The nanobody covered a surface of helices, strands and loops on a UL30 family ribosomal protein from a Candidatus Aenigmatarchaeota archaeon, where hydrophobic side chains lay among glutamates and lysines. All structures and outcomes described here were computed, and none was measured in the laboratory.

Target sequence: MELAVLRVRGRVGVREDVERTMRMLGLHTKHALALVPKSSEIVGMIKKSEDYVTWGEAEEKTLEMLKEKGKGNVYRLAPPRGGFKTLKKRWPKGDLGYRGNDINDLIKRML

Starting nanobody: QVQLVESGGGLVQAGGSLRLSCAASRRIFYPNAMAWFRQAPGKEREFVAKIKWSDGSTTYGDSVKGRFTISRDNAEYLVYLQMDSLKPEDTAVYYCAAIWEFSGGDYTLVHYYWGQGTQVTVSS

Modelled complex:
């Protein structure tokens, strides 16, 4: 099962080690989405970056929609229709961190 | 989860050829590279060949260089291993692998998805 990891905050004020971790995931800019395999190592990298990303399990339908946007495993998405709730709190009260299958609805709003 | 399925294995005489195939169970599957590994009884798994998805560049293990060719189908995540001039020493279970590489600075993380394997037996 692929994980989808979306960077929701920009580069200002990010500690170097966290920015490096996001760069390793392919998350160079705000609204970048990376498709990555589920493993303990990769989840660790995501959790190190959790103040700047939201993530969850990608459904096959979502993967099909992303395939139409390009090749590879990293995508630059549009801002979400309807915006974010808040980038200061974790899901479900805000938009940061793990949101499980709800990541698919967010991706759809950004296509 | 993605499944990798190898095919084309079998029994062949020394000097002969075989072509192995590897297919992903889903069309939407984005590894950085695909590779073949092999494992003979009582030995560690050995790298055979790798093809990068981005540019098609290939890398080979020393024991197979010049005899084996890895290739891919551009339209699908299908990977082939053409094995020529086979030797009894090539007898092994051959595994297809999908590879994700994550690099930043001097740190690299590699993640593998493995197929079930296909037996290749080379008789003298």
């Amino acid at each position: 099962m692929e994980l989808a990891v979306l960077r929701v905050r920009g580069r200002v004020g990010v500690r170097e080690d966290v920015e490096r971790t996001m760069r390793m995931l392919g998350l160079h800019t705000k609204h970048a989405l990376a498709l990555v395999p589920k493993s303990s190592e990769i989840v660790g990298m995501i959790k190190k970056s959790e103040d700047y990303v939201t993530w969850g399990e990608a459904e096959e339908k979502t993967l099909e929609m992303l395939k139409e946007k390009g090749k590879g495993n990293v995508y630059r998405l549009a801002p979400p229709r309807g915006g974010f709730k808040t980038l200061k709190k974790r899901w479900p009260k805000g938009d940061l961190g793990y949101r499980g299958n709800d990541i698919n609805d967010l991706i759809k709003r950004m296509l | 989860q993605v499944q990798l399925v190898e095919s084309g294995g079998g029994l062949v005489q020394a000097g002969g050829s075989l072509r192995l195939s590897c297919a992903a169970s889903r069309r939407i599957f984005y590894p950085n590279a695909m590779a073949w590994f092999r494992q003979a009884p009582g030995k560690e798994r050995e790298f055979v060949a790798k093809i990068k998805w981005s540019d098609g560049s290939t890398t080979y293990g020393d024991s197979v260089k010049g005899r084996f060719t890895i290739s891919r189908d551009n339209a699908e995540y299908l990977v082939y291993l053409q094995m020529d001039s086979l030797k009894p020493e090539d007898t092994a279970v051959y595994y297809c692998a999908a590879i994700w590489e994550f690099s930043g600075g001097d740190y690299t993380l590699v993640h593998y998805y493995w197929g079930q394997g296909t037996q290749v037996t080379v008789s003298s």

Residues were numbered sequentially along each chain, not by an antibody scheme. In the starting design, the first baseline, CDR1 residues Ile28 and Tyr30 lay around target Lys67, while CDR3 covered target Met24, Val36, Pro37, Glu41 and Ile42.

With p.Tyr30Lys in CDR1 and p.Tyr107Trp in CDR3, predicted affinity fell. Tyr30 had rested against target Leu35, Lys67, Gly72 and Asn73, and Tyr107 against target Met24. The variant could not be placed reliably. A positive charge near Lys67 may have been unfavorable, but the two substitutions were not separated.

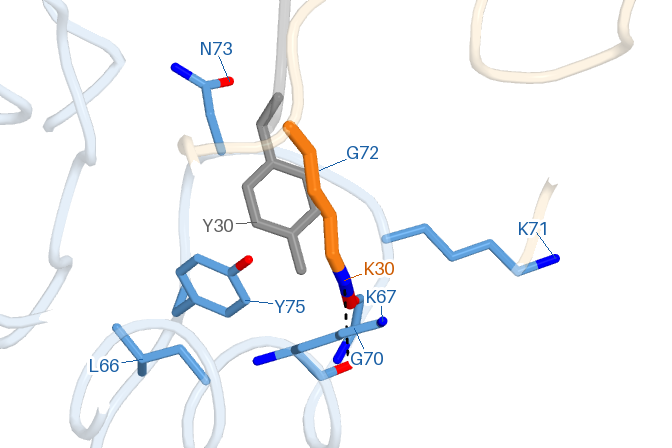
Substitution p.Tyr30Lys, with the old side chain gray, the new one orange and target residues, including Lys67 and Asn73, blue. Each close-up shows one of several predicted models, with close polar atoms joined by dashes; the discussion ignores those that don't recur across predictions.

The p.Ile28Gly variant was expected to be a weaker binder. Ile28 had lain along target helix residues Leu63, Glu64 and Lys67. No dependable pose emerged, but glycine presumably gave up that packing and loosened CDR1.

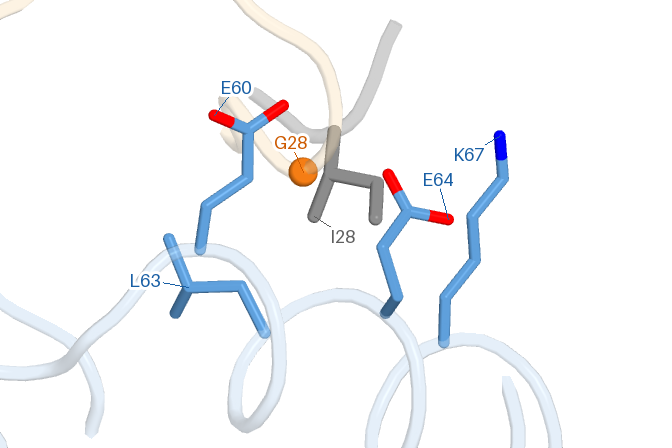
Substitution p.Ile28Gly beside target Glu60, Leu63, Glu64 and Lys67.

After p.Trp53Gln in CDR2, predicted affinity rose sharply, and this variant became the baseline. Neither side chain made steady contact with the target, so the effect was probably indirect. Elsewhere, binder Tyr30 gained contact with target Lys71 and a backbone hydrogen bond to Asn73, while binder Arg26 lost its salt bridge to target Glu2.

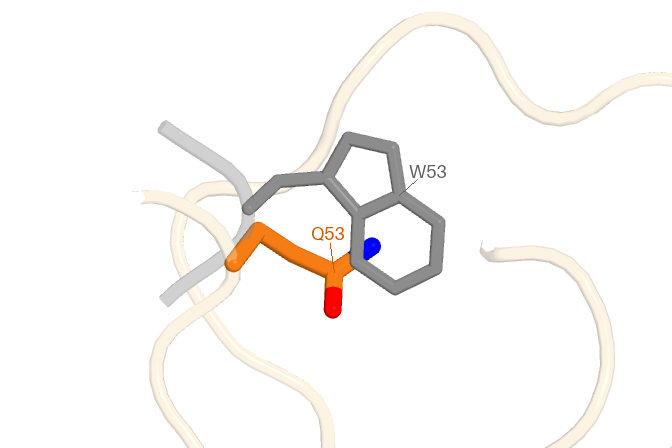
Substitution p.Trp53Gln, with no target residue near enough to draw.

Combining p.Phe102Trp, p.Gly104Phe and p.Thr108Ile in CDR3 made predicted binding much weaker. Phe102 had occupied the hydrophobic patch of target Met24, Val36, Pro37 and Ile42, whereas Gly104 and Thr108 had only grazed the area around Met24. The new pose was uncertain; three bulkier residues may have crowded the loop.

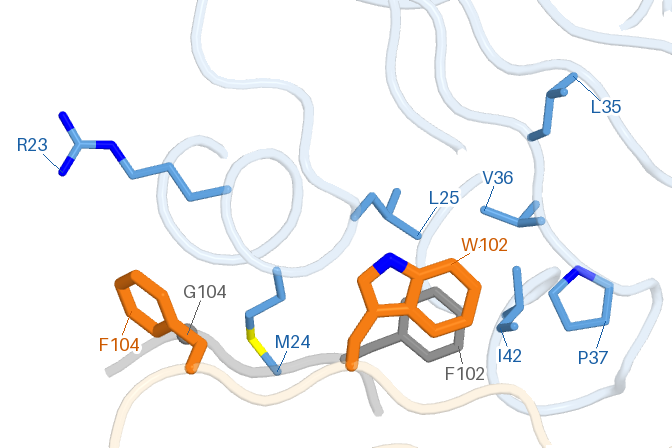
Substitutions p.Phe102Trp and p.Gly104Phe near target Met24, Val36, Pro37 and Ile42.

On its own, p.Ile28Thr lowered predicted affinity. Ile28 had no steady contact in this baseline, whereas Thr28 touched target Leu63 and Glu64, and binder Phe102 reached target Leu25. However, binder Tyr30 lost its contact with target Lys71 and its hydrogen bond to Asn73, which may have outweighed those gains.

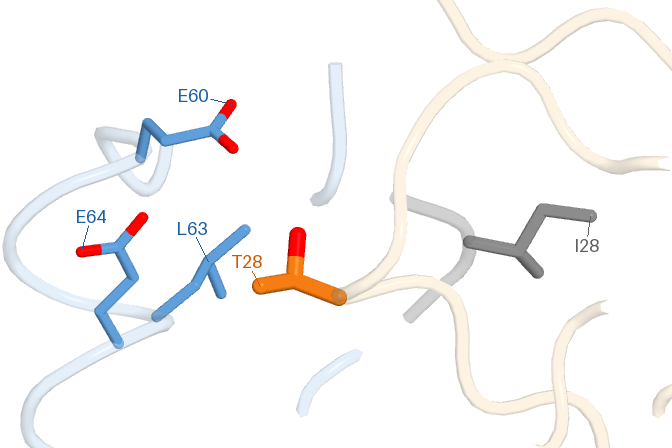
Substitution p.Ile28Thr near target Glu60, Leu63 and Glu64, with the old binder laid onto the new pose.

The variant carrying p.Tyr30Phe and p.Ser103Asn was expected to be a much weaker binder. Tyr30 had engaged the target loop from Lys71 to Asn73, while Ser103 in CDR3 had only brushed target Arg23 and Met24. The modelled complex was too uncertain to assign new contacts.

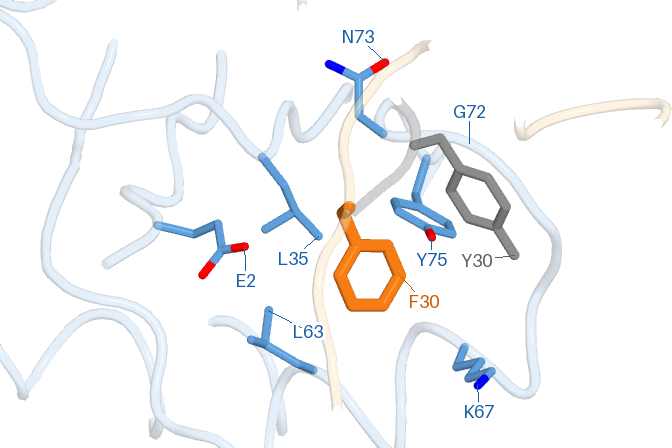
Substitution p.Tyr30Phe amid target Glu2, Leu35, Lys67, Asn73 and Tyr75.

When p.Tyr30Phe was paired with p.Leu109Ile, predicted affinity fell steeply. Leu109 in CDR3 had leaned on target Glu41. Isoleucine is similarly hydrophobic but branches nearer the backbone; without a trustworthy pose, its share of the loss remained unclear.

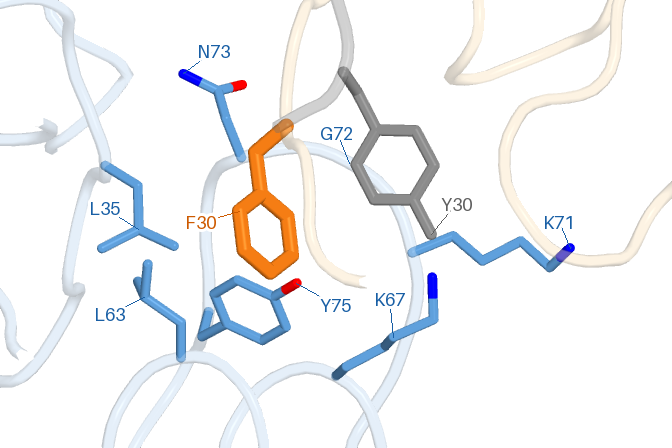
Substitution p.Tyr30Phe near target Leu35, Leu63, Lys71 and Asn73.

Alone, p.Tyr30Phe made predicted binding much weaker. Phe30 kept only target Gly72, losing Lys71 and Asn73 along with the backbone hydrogen bond. Binder Phe102 and Tyr107 lost target Pro37 and Arg20, respectively, although binder Arg26 regained its salt bridge to target Glu2. Removing the hydroxyl thus sufficed for a large loss, perhaps because tyrosine better suited the polar loop that it faced in this pose.

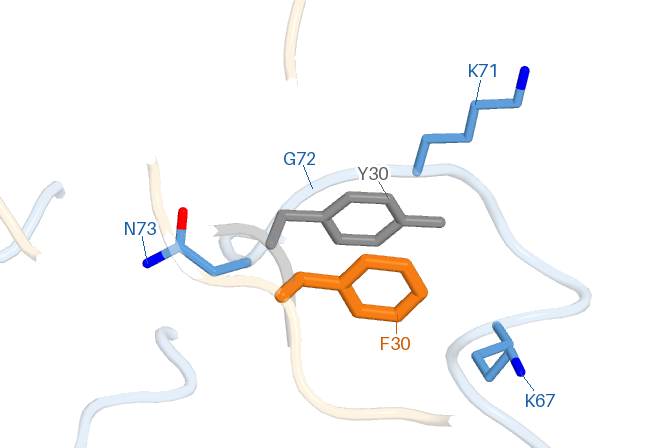
Substitution p.Tyr30Phe beside target Lys67, Lys71, Gly72 and Asn73.

With p.Phe29Asp in CDR1, predicted affinity dropped markedly. Phe29 had no persistent target partner and the variant had no reliable pose, so contacts did not explain the result. The ring may have supported the shape of the loop.

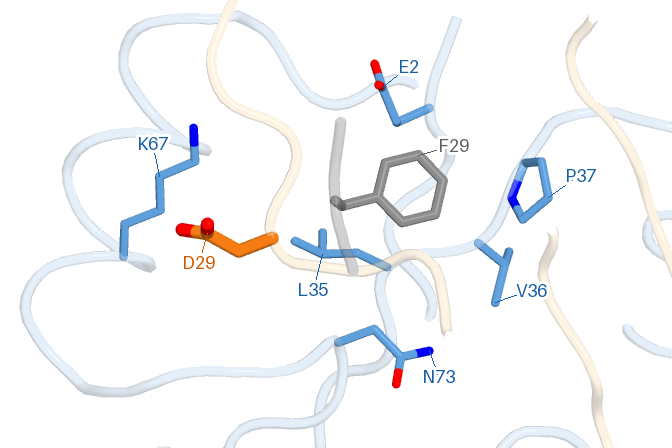
Substitution p.Phe29Asp near target Glu2, Leu35, Pro37 and Lys67.

Together, p.Phe29Ser, p.Trp100Tyr and p.Tyr107Phe gave much weaker predicted binding. Trp100 had covered target Pro37, and Tyr107 had touched target Arg20 and Met24. The variant could not be positioned with confidence. Losing the ring at position 29 was a plausible cause, but so were the smaller aromatic side chains in CDR3.

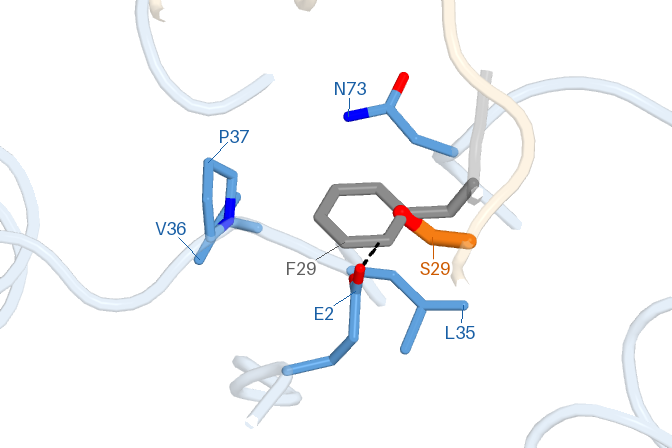
Substitution p.Phe29Ser near target Glu2, Leu35, Val36 and Pro37.

When p.Ile28Thr, p.Tyr30Phe and p.Ser103Asn were combined, predicted affinity rose, and all three entered the baseline. The pose shifted. Thr28 hydrogen-bonded to target Glu60 and lay against Leu63 and Glu64. Phe30 settled among target Leu35, Leu63, Leu66, Lys67, Asn73 and Tyr75, a more hydrophobic setting suited to phenylalanine, and made a backbone hydrogen bond to Glu2. Asn103, like serine, only skimmed the target.

Binder Phe29 gained a backbone hydrogen bond to target Lys67, and framework Glu76 met target Lys71, although binder Arg72 brought a like charge near that lysine. Binder Phe102 and Tyr107 lost target Pro37 and Arg20, respectively. Both p.Ile28Thr alone and the other two substitutions as a pair had lowered predicted affinity, so the gain depended on the combination. Thr28 may have anchored a pose that let Phe30 reach the hydrophobic site.

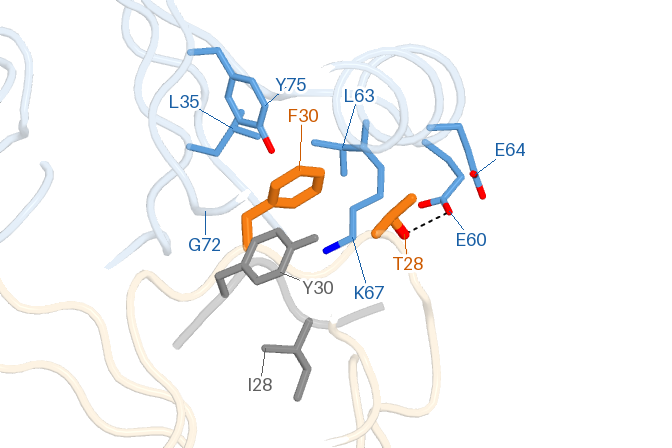
Substitutions p.Tyr30Phe and p.Ile28Thr with target Leu35, Glu60, Leu63, Lys67 and Tyr75.

With p.Phe102Pro and p.His111Leu in CDR3, predicted binding was far weaker. Phe102 had nestled among target Met24, Leu25, Val36, Ile42 and Met45, and His111 had rested on target Pro37. No dependable pose was obtained. Proline probably filled the patch poorly and constrained the loop, but its effect was not isolated.

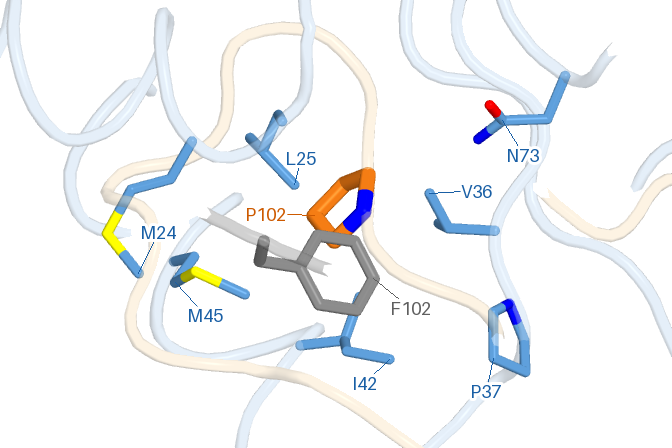
Substitution p.Phe102Pro near target Met24, Leu25, Val36, Ile42 and Met45, with the variant laid onto the earlier pose.

Adding p.Lys52Arg in CDR2 and p.Val110Thr in CDR3 produced a variant expected to be a stronger binder, which became the baseline. Neither position touched the target consistently, before or after. Binder Arg27 gained a salt bridge to target Glu68, and framework Asn74 a backbone hydrogen bond to target Lys71. The benefit appeared indirect and could not be assigned to either substitution.

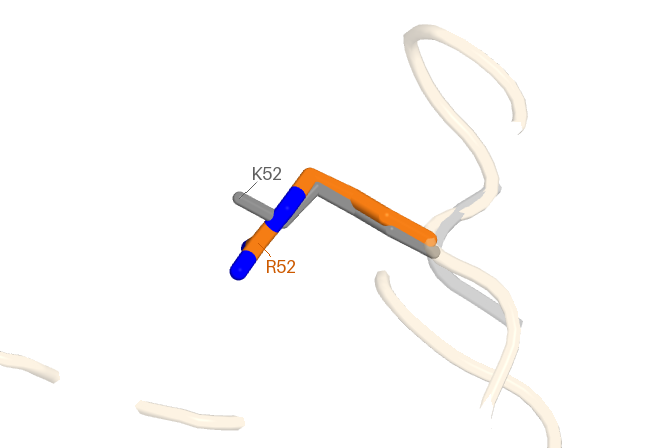
Substitution p.Lys52Arg, with no target residue close enough to show.

After p.Arg26Lys in CDR1 and p.Tyr107His in CDR3, predicted affinity was about the same, and the baseline was kept. Lys26 formed a salt bridge with target Glu60, which arginine had only grazed, and His107 retained the contact with target Met24. The added ion pair brought no evident net benefit.

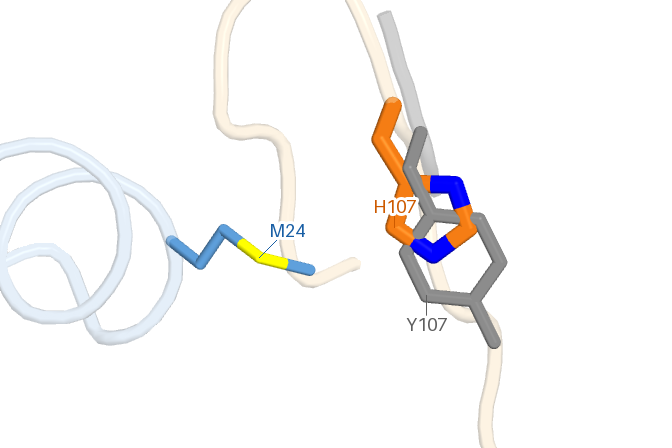
Substitution p.Tyr107His beside target Met24.

The p.Phe29Leu variant was expected to be a much weaker binder. Phe29 had made a backbone hydrogen bond to target Lys67, whereas Leu29 merely brushed target Glu2. Binder Arg27 lost its salt bridge to target Glu68, and binder Thr28 its hydrogen bond to target Glu60 and contact with Glu64. Hydrophobicity alone apparently could not replace the ring in shaping CDR1.

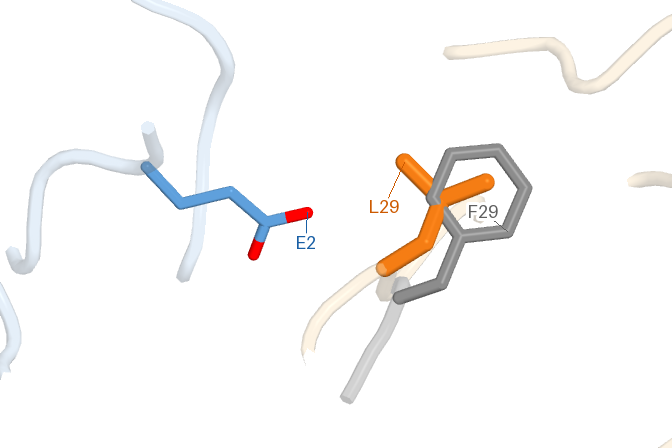
Substitution p.Phe29Leu near target Glu2.

By itself, p.Tyr107His left predicted binding essentially unchanged and was not carried forward. Histidine lay against target Met24 as tyrosine had, suggesting that a smaller ring sufficed. Binder Asp106 gained a salt bridge to target Arg20, while binder Phe30 lost target Leu66.

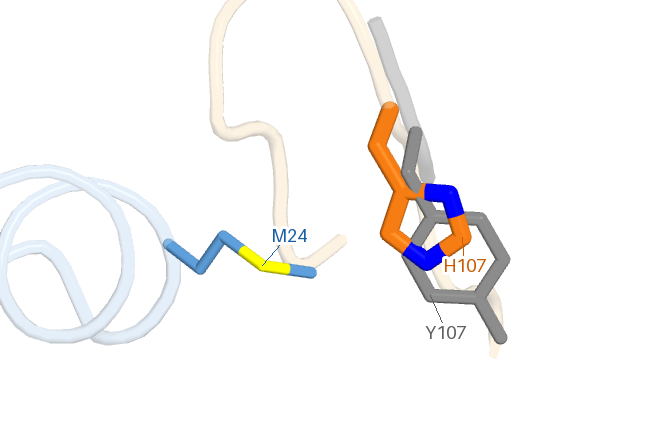
Substitution p.Tyr107His next to target Met24.

The best design overall carried p.Ile28Thr, p.Tyr30Phe, p.Lys52Arg, p.Trp53Gln, p.Ser103Asn and p.Val110Thr. Its predicted binding was much stronger than that of the starting nanobody, and its interface was modelled with moderate confidence.

Final nanobody: QVQLVESGGGLVQAGGSLRLSCAASRRTFFPNAMAWFRQAPGKEREFVAKIRQSDGSTTYGDSVKGRFTISRDNAEYLVYLQMDSLKPEDTAVYYCAAIWEFNGGDYTLTHYYWGQGTQVTVSS

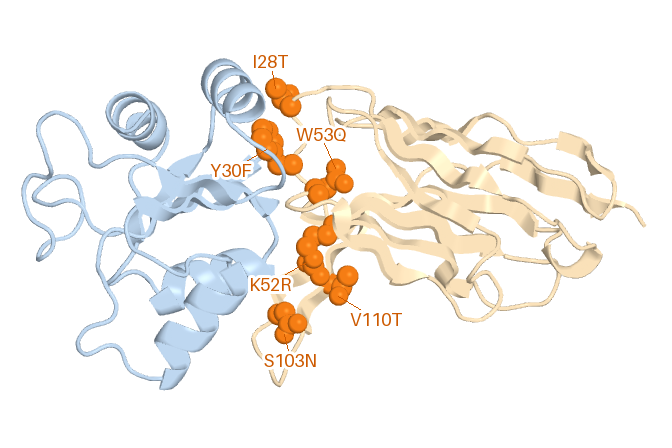
The final complex, with the target pale blue, the binder pale orange and side chains differing from the start as orange spheres.

The predictions favored two aromatic anchors on the binder: Phe30 among target Leu35, Leu63, Leu66 and Tyr75, and Phe102 on target Met24, Leu25, Val36, Ile42 and Met45. Phe30 was favored only together with Asn103 and Thr28, which hydrogen-bonded to target Glu60; otherwise tyrosine fared better. Binder Trp100 and His111 covered target Pro37, and either tyrosine or histidine at position 107 served against target Met24. Complementary charges completed the interface, pairing binder Arg27 with target Glu68 and binder Glu76 with target Lys71.

The predictions also favored keeping binder Phe29 and, away from direct contact, Gln53 and the pairing of Arg52 with Thr110. They disfavored glycine at position 28 and non-aromatic residues at 29. Lysine at 30, proline at 102 and added bulk in CDR3 also appeared best avoided, although each was tested only in variants with several substitutions.